Designing a minibinder against a HIT domain-containing protein

The binder covers a surface formed by a helix near the target's C-terminus, the loop leading into it, and neighbouring loops from earlier in the chain. Small nonpolar side chains sit there among acidic and basic ones. The target is a HIT domain-containing protein from Burkholderiales, possibly a single domain of it. All structures and binding effects described here are computed, and however believable, none has been measured.

Target sequence: MHTETPASCPLCQPQDETLIWHDEQFRVIAVDDPAYPGFTRVIWNAHAAEMTDLPPAARAHLMQAVWTVEQALRDTLQPHKINLASLGNMVPHLHWHLIPRWQDDLHFPDPVWAAPKHDPARHVIWHDSRLKAIRARLPECHAHIRSALALR

Starting binder, 71 residues: QQSKTDRLYDARIEYLREFFDDRARRNPGLSDDDPLTDAEKEEIRARFRQIARELGVPFKESALNRFLRVA

A model of the two together, with the target as the first chain:
């Protein structure tokens, strides 16, 4: 059995995260991807590889946070779809991706790990007006996330 | 006043417009479908890193790798 140690894990030793929310159990960060405004991660603070490594109550707690973030993204950004994915092959430390999707985004209808429809650098130029409009909503979105998480 | 992350986005877009204008000027036979070379991707990566540094915005190499479709 191979287990990454906390000392070598980039999510146990984070650098330069854009924090939206942080508490004793998890944090929520904004992912810097110009093609995917609103891309967000919910990261469990302790070094755990899988959801089923957590006690049932902790699993429920983490998923409630994920769904709270999803709802805030939907309410403020109005994407065509939200993709939820855990994955973790590169960093085996429990985190959830929340990715707002639009029909004209770089990969739609494919997953964001598939081959993009165009070079990402070209795509963001072509869609700058739409992407910038979404980005302008992010402060409201992040405030909504913080308020909703504080109420739980 | 514009946030640092909005300024980062705007500066990167402005750079990319200049990059593609210059690329097209230097290579008039290229079409929009011609992919970026590895050297061009590295040039963009280096400039994106520099822009983030100049604006005092945290920079994460893995995010740029994901954006440019590099390993």
């Amino acid at each position: 059995m191979h287990t990454e140690t906390p000392a070598s894990c980039p999510l146990c030793q984070p650098q330069d995260e854009t924090l939206i929310w942080h508490d004793e159990q998890f944090r929520v960060i904004a992912v810097d991807d110009p093609a995917y405004p609103g891309f967000t991660r919910v990261i469990w603070n302790a070094h755990a590889a899988e959801m089923t490594d957590l006690p049932p109550a902790a699993r429920a707690h983490l998923m409630q946070a994920v769904w709270t973030v999803e709802q805030a993204l939907r309410d403020t950004l109005q994407p065509h779809k939200i993709n939820l994915a855990s994955l973790g092959n590169m960093v085996p430390h429990l985190h959830w991706h929340l990715i707002p999707r639009w029909q004209d985004d770089l990969h739609f209808p494919d997953p964001v790990w598939a081959a993009p429809k165009h070079d990402p650098a070209r795509h963001v130029i072509w869609h700058d007006s739409r992407l910038k409009a979404i980005r302008a909503r992010l402060p409201e979105c992040h405030a909504h996330i913080r308020s909703a998480l504080a109420l739980r | 006043q514009q946030s640092k992350t909005d300024r980062l986005y705007d500066a990167r877009i402005e750079y990319l417009r200049e990059f593609f204008d210059d690329r097209a000027r230097r290579n008039p036979g290229l079409s929009d479908d011609d992919p970026l070379t590895d050297a061009e991707k590295e040039e963009i990566r280096a400039r994106f890193r520099q822009i983030a540094r100049e604006l005092g915005v945290p920079f994460k190499e893995s995010a740029l790798n994901r954006f440019l479709r590099v390993a």

The binder's first helix lies along the target helix spanning P120 to R135. A binder loop meets the target's D119 and R122, and the third helix reaches the target's D33 and P34. Each variant is made from the reference, the best design so far, and compared with it. Substitutions always refer to the binder.

The first variant changes L to V at position 16 and S to T at position 31, and ranks far worse. No reliable pose emerges. L16 rests on the target's A121 and I125, whereas S31 only grazes the target, so shortening the leucine is the likelier cause.

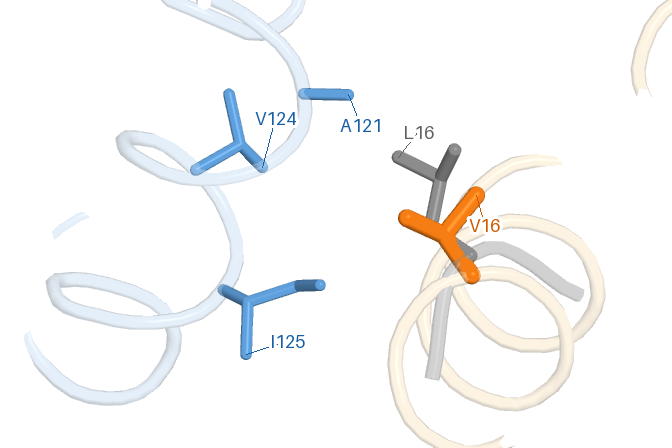
L to V at position 16 near the target's A121, V124 and I125, with the old side chain gray, the new one orange and target residues blue. Throughout, dashed lines are the polar contacts of just the one model drawn; the text goes by what most predictions agree on, which may be fewer bonds.

With F to Y at position 67 and R to Y at position 69, the design is more likely to bind, by the model. Y67 keeps the phenylalanine's packing on the target's P34 and V124, and makes a backbone-to-backbone hydrogen bond with A121. Y69 extends the arginine's contact with P116 to the target's A115 and P120, a nonpolar patch that may suit a ring. Both enter the reference.

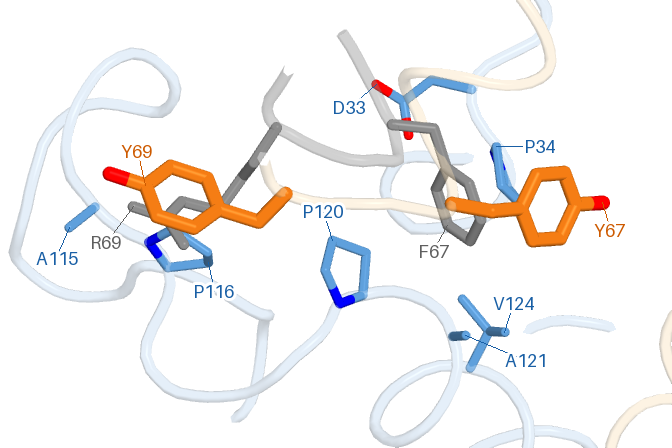
Tyrosines at positions 67 and 69 beside the target's P34, A115, P116, P120, A121 and V124.

Changing R to Y at position 17 and L to A at position 36 gives a much weaker predicted binder. Y17 still touches the target's I125 and hydrogen bonds to its backbone, but loses the salt bridge to D128. A36 keeps the backbone hydrogen bond to the target's D119 without the leucine's packing. Either loss could matter.

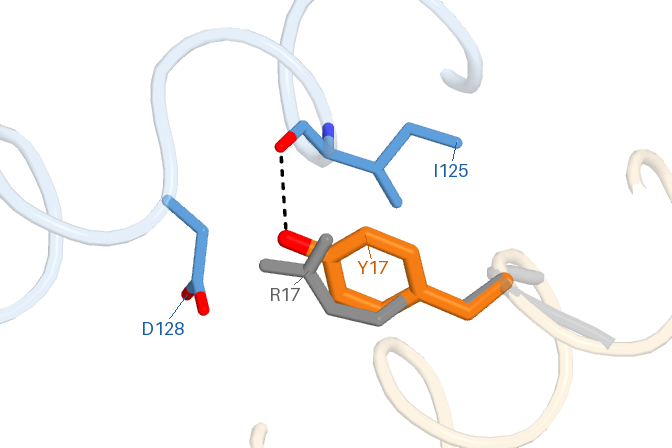
R to Y at position 17, with the target's I125 and D128.

The next variant combines L to Q at position 16, R to L at 17, D to N at 33 and L to M at 68, and ranks far worse. It cannot be placed with confidence. Positions 33 and 68 had scarcely met the target, so suspicion falls on putting a polar group against its A121 and I125 and removing the charge that pairs with its D128.

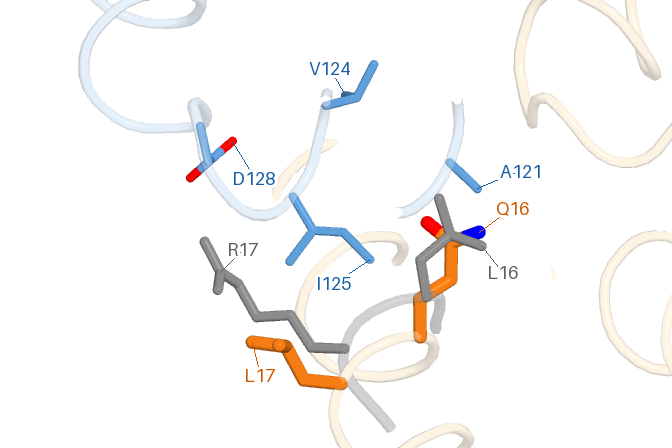
L to Q at position 16 and R to L at 17, near the target's A121, V124, I125 and D128.

Substituting I to Q at position 13 and D to M at position 32 leaves the ranking about the same. Q13 trades some packing for hydrogen bonds to the target's D128 and V124 backbone. M32 lies against the target's R122 and bonds to it through the backbone, replacing a salt bridge. Gains and losses may cancel, and the reference stays.

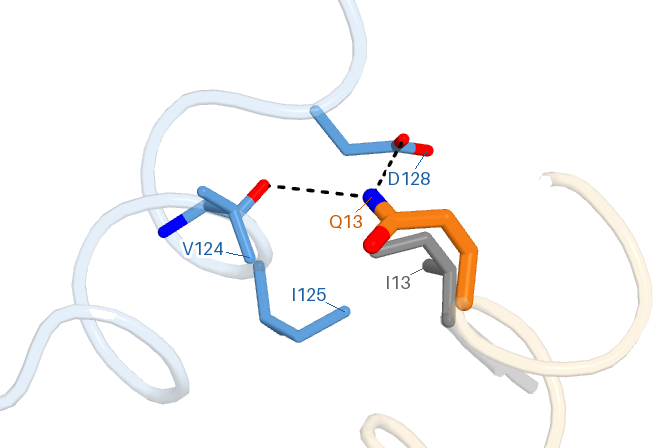
I to Q at position 13, with the target's V124, I125 and D128.

A variant with T to Q at position 5, D to T at 34, P to M at 35 and P to A at 58 is expected to be a stronger binder. Where P35 only brushed the target's D119, the longer M35 lies across both H118 and D119. The other positions make little or no contact, so methionine is a plausible but unproven source of the gain. All four are carried forward.

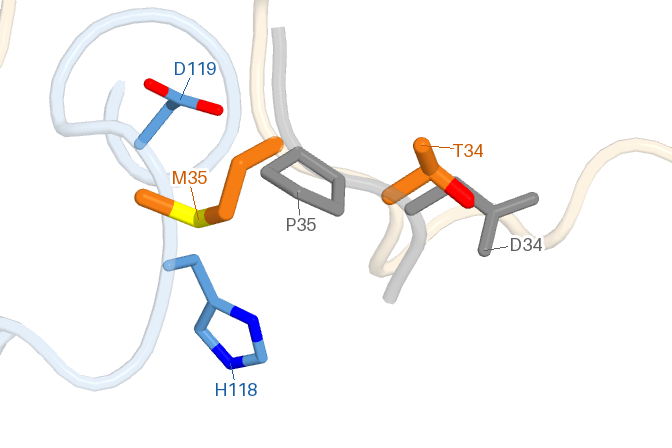
P to M at position 35 and D to T at 34, beside the target's H118 and D119.

Next come M to R at position 35 and V to S at position 70, which together rank better. R35 stays against the target's H118 and adds hydrogen bonds to the backbone of P116 and K117, the kind of partner that suits arginine's donor groups. S70 touches the target's P116, where valine had no lasting contact, though Y69 leaves that proline. This becomes the reference.

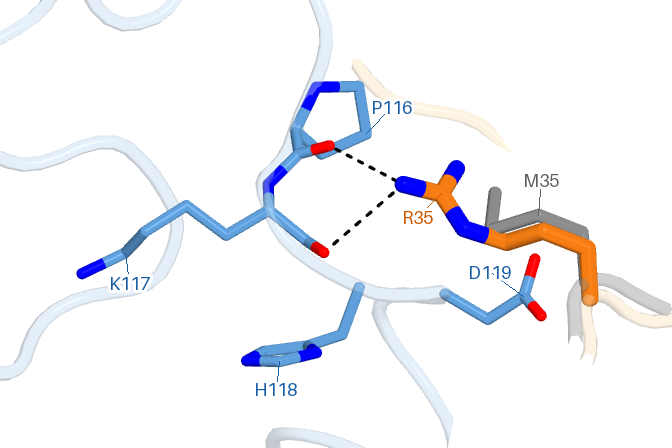
M to R at position 35 along the target's P116, K117, H118 and D119.

With R to S at position 66 and A to N at position 71, binding is less likely, by the model. S66 touches the target's D33 and P34 but gives up the salt bridge to D33. N71, previously a marginal contact, hydrogen bonds to that aspartate, apparently without making up the loss.

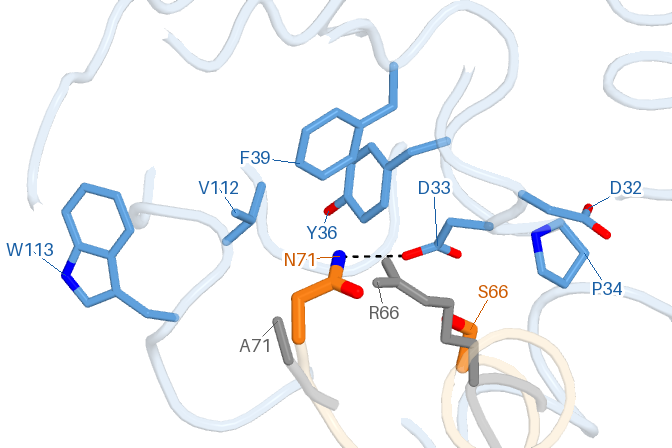
R to S at position 66 and A to N at 71, near the target's D32, D33, P34, F39 and W113.

Changing Y to W at position 9, K to Y at 41 and Y to E at 67 ranks far worse. W9 covers more of the target helix, and Y41 reaches its P120. However, E67 loses the tyrosine's hold on the target's P34 and A121, the pose shifts, and the binder's D6 parts from the target's R135. More contact locally need not mean a better overall fit.

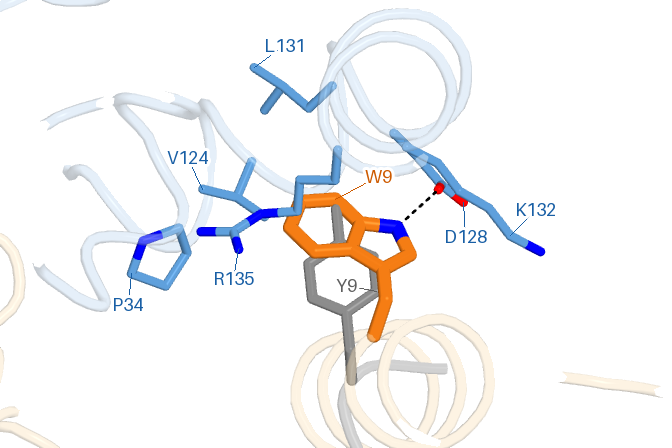
Y to W at position 9 among the target's P34, V124, D128, L131, K132 and R135.

The combination of D to T at position 6, F to Y at 20, R to E at 23 and Y to E at 67 is expected to bind far more weakly. No trustworthy pose is found. Position 6 gives up the charge that paired with the target's R135, and glutamate again replaces the ring against its P34. Any benefit from relieving R23's repulsion with the target's R122 is hidden.

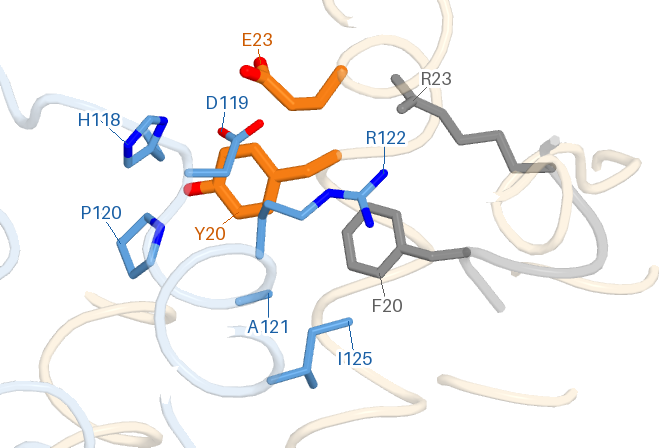
F to Y at position 20 and R to E at 23, overlaid on the reference pose near the target's H118 to R122 and I125.

Another variant has I to V at position 13, R to Q at 17, R to K at 35 and R to E at 66, and ranks far worse. V13 loses the target's I125, Q17 loses the salt bridge to D128, and K35 no longer bonds to the loop backbone. E66 turns attraction to the target's D33 into repulsion. The lost arginines probably matter most.

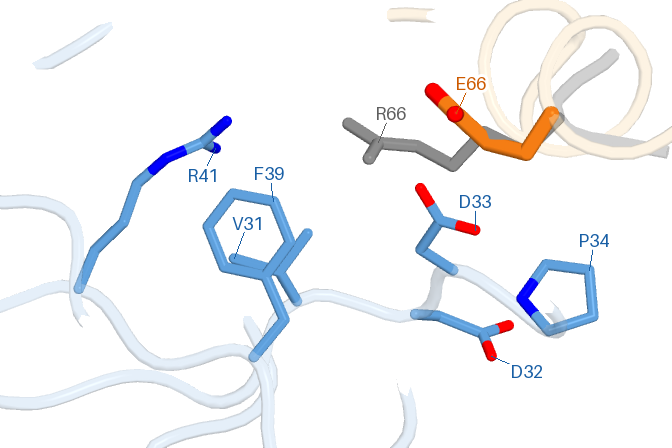
R to E at position 66, with the target's V31 to P34, F39 and R41.

Substituting Q to F at position 5, D to H at 6 and D to G at 32 makes binding much less likely, by the model. Neither F5 nor H6 settles on the target, so the salt bridge to its R135 disappears. G32 keeps the backbone hydrogen bond to the target's R122, although glycine may loosen the loop.

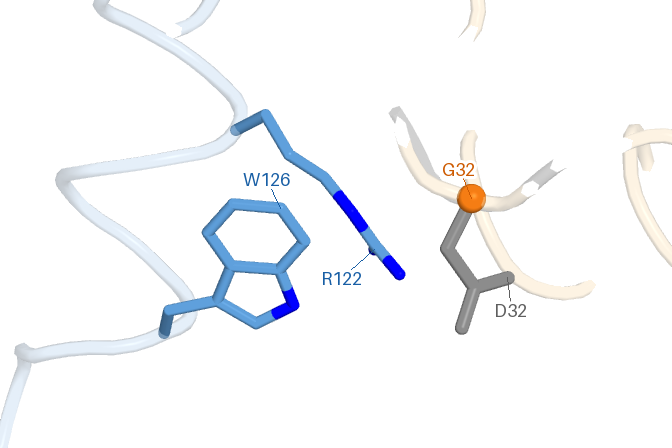
D to G at position 32, near the target's R122 and W126.

With Q to N at position 5, I to V at 13, F to L at 20 and R to P at 35, the design ranks far worse. N5 gains a backbone hydrogen bond to the target's R135, but V13 makes only slight contact and L20 misses the A121 that phenylalanine reached. P35 cannot donate hydrogen bonds and loses the arginine's grip on the target loop.

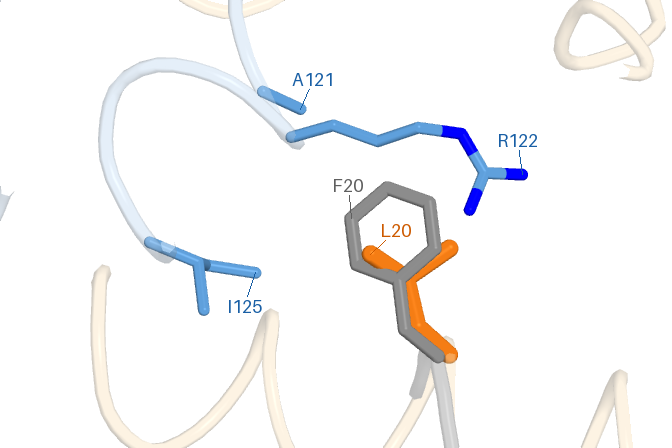
F to L at position 20, with the target's A121, R122 and I125.

Changing I to V at position 13, F to Y at 20 and A to V at 63 yields a stronger predicted binder. V13 retains the target's D128 but not I125. Y20 covers the target's A121, R122 and I125 as before, and V63, like alanine, touches its D32. The clearer gains lie elsewhere: the binder's D33 settles against the target's H118 and W126, and R35 forms a salt bridge with D119. All three join the reference, showing that V13 and Y20 can be accommodated despite their earlier appearances in poor variants.

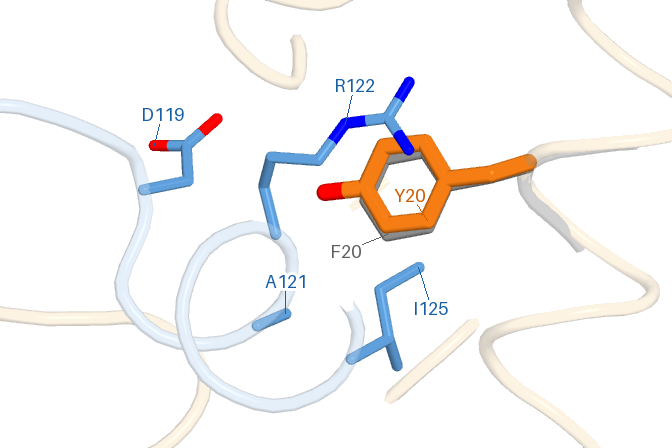
F to Y at position 20, beside the target's D119, A121, R122 and I125.

A variant with D to E at position 6, R to E at 17, V to T at 63 and R to E at 66 ranks far worse. E6 keeps its charge yet loses the target's R135, suggesting that geometry matters too. E17 and E66 forfeit salt bridges to the target's D128 and D33, and T63 eases away from its D32.

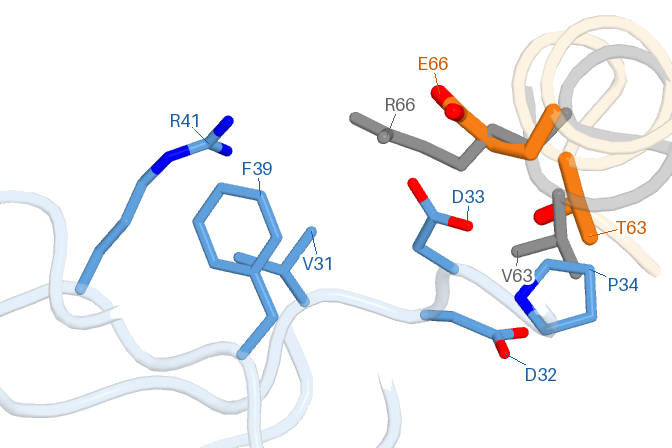
R to E at position 66 and V to T at 63, near the target's V31 to P34, F39 and R41.

Substituting Q to T at position 5, Y to D at 9 and L to Q at 36 gives a far weaker expected binder. D9 pairs with the target's R135, but the binder's D6 loses that partner, and the tyrosine's contacts with V124 and D128 vanish. Q36 still engages the target's D119, while T5 makes no lasting contact. The missing ring may be the main cost.

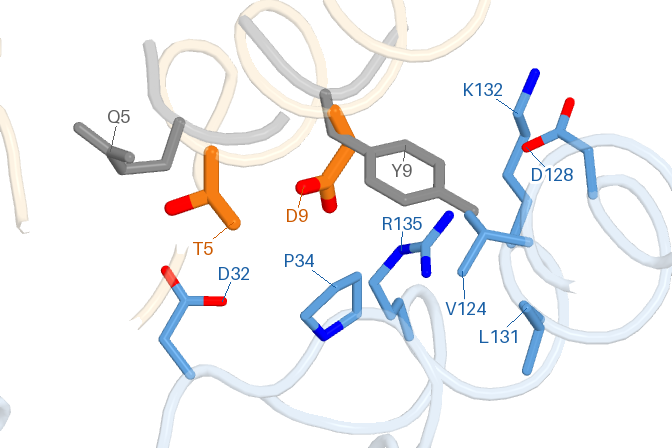
Y to D at position 9 and Q to T at 5, near the target's P34, V124, D128 and R135.

The set of D to L at position 6, L to F at 16, R to Q at 35 and K to E at 60 ranks far worse. The model finds no dependable pose. Charges facing the target's R135 and D119 are removed, and a larger ring must fit against A121 and I125. K60, which hydrogen bonded to the target's D16 backbone and T18, becomes an acid beside an acid. These effects cannot be separated.

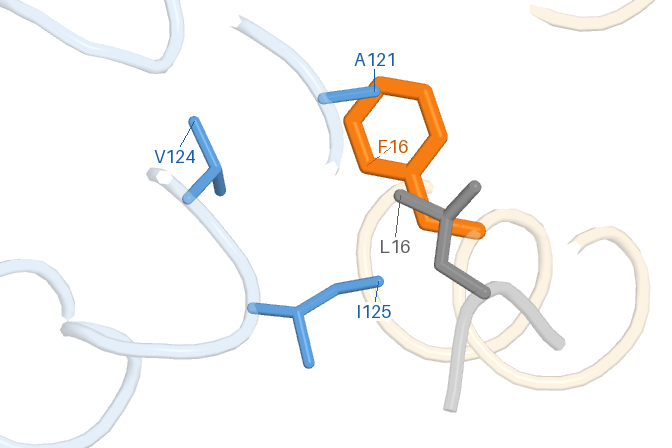
L to F at position 16, with the target's A121, V124 and I125.

With T to R at position 34 and R to Y at position 35, the design is less likely to bind, by the model. R34 stays as peripheral as threonine was. Y35 keeps the packing and the hydrogen bond to the target's P116, but loses the K117 bond and the D119 salt bridge. The binder's D33 also leaves the target's H118 and W126, suggesting that arginine helps organize this loop.

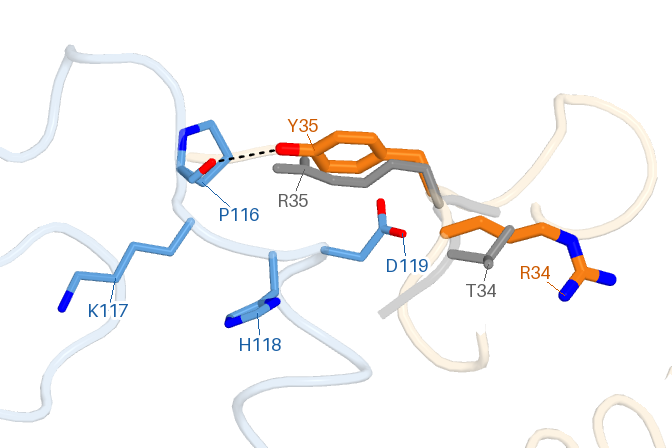
R to Y at position 35 and T to R at 34, along the target's P116 to D119.

The best design overall is the reference that gained V13, Y20 and V63. It ranks far better than the start, with a confidently predicted interface.

Final binder: QQSKQDRLYDARVEYLREFYDDRARRNPGLSDDTRLTDAEKEEIRARFRQIARELGVAFKESVLNRYLYSA

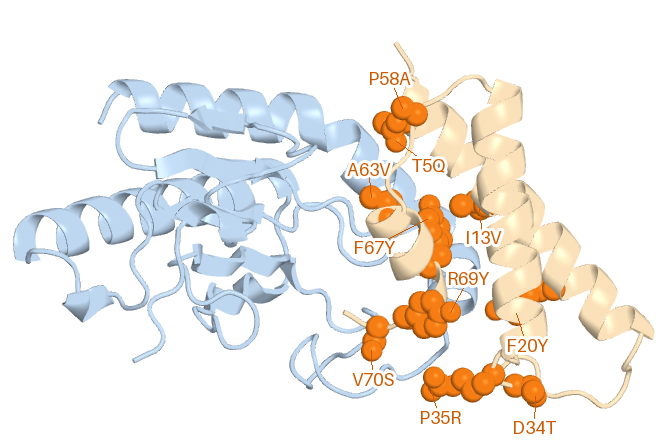
The final complex, with the target pale blue, the binder pale orange and side chains that differ from the start as orange spheres.

Because substitutions came in groups, the preferences of single positions remain inferences. Along the binder's first helix, the predictions favor leucine at 16 and an aromatic ring at 20 over the target's A121 and I125. They also favor tyrosine at 9 against its V124 and R135, aspartate at 6 for R135, and arginine at 17 for D128. Position 13 appears more tolerant.

In the binder's middle loop, the predictions favor arginine at 35, which meets both the target's backbone and D119, with leucine at 36 alongside. In the third helix, they favor arginine at 66 for the target's D33 and tyrosine at 67 against its P34. They weigh against acids at binder positions 17, 66 and 67, against replacing D6 or L16, and against trading a well-seated ring for a charge.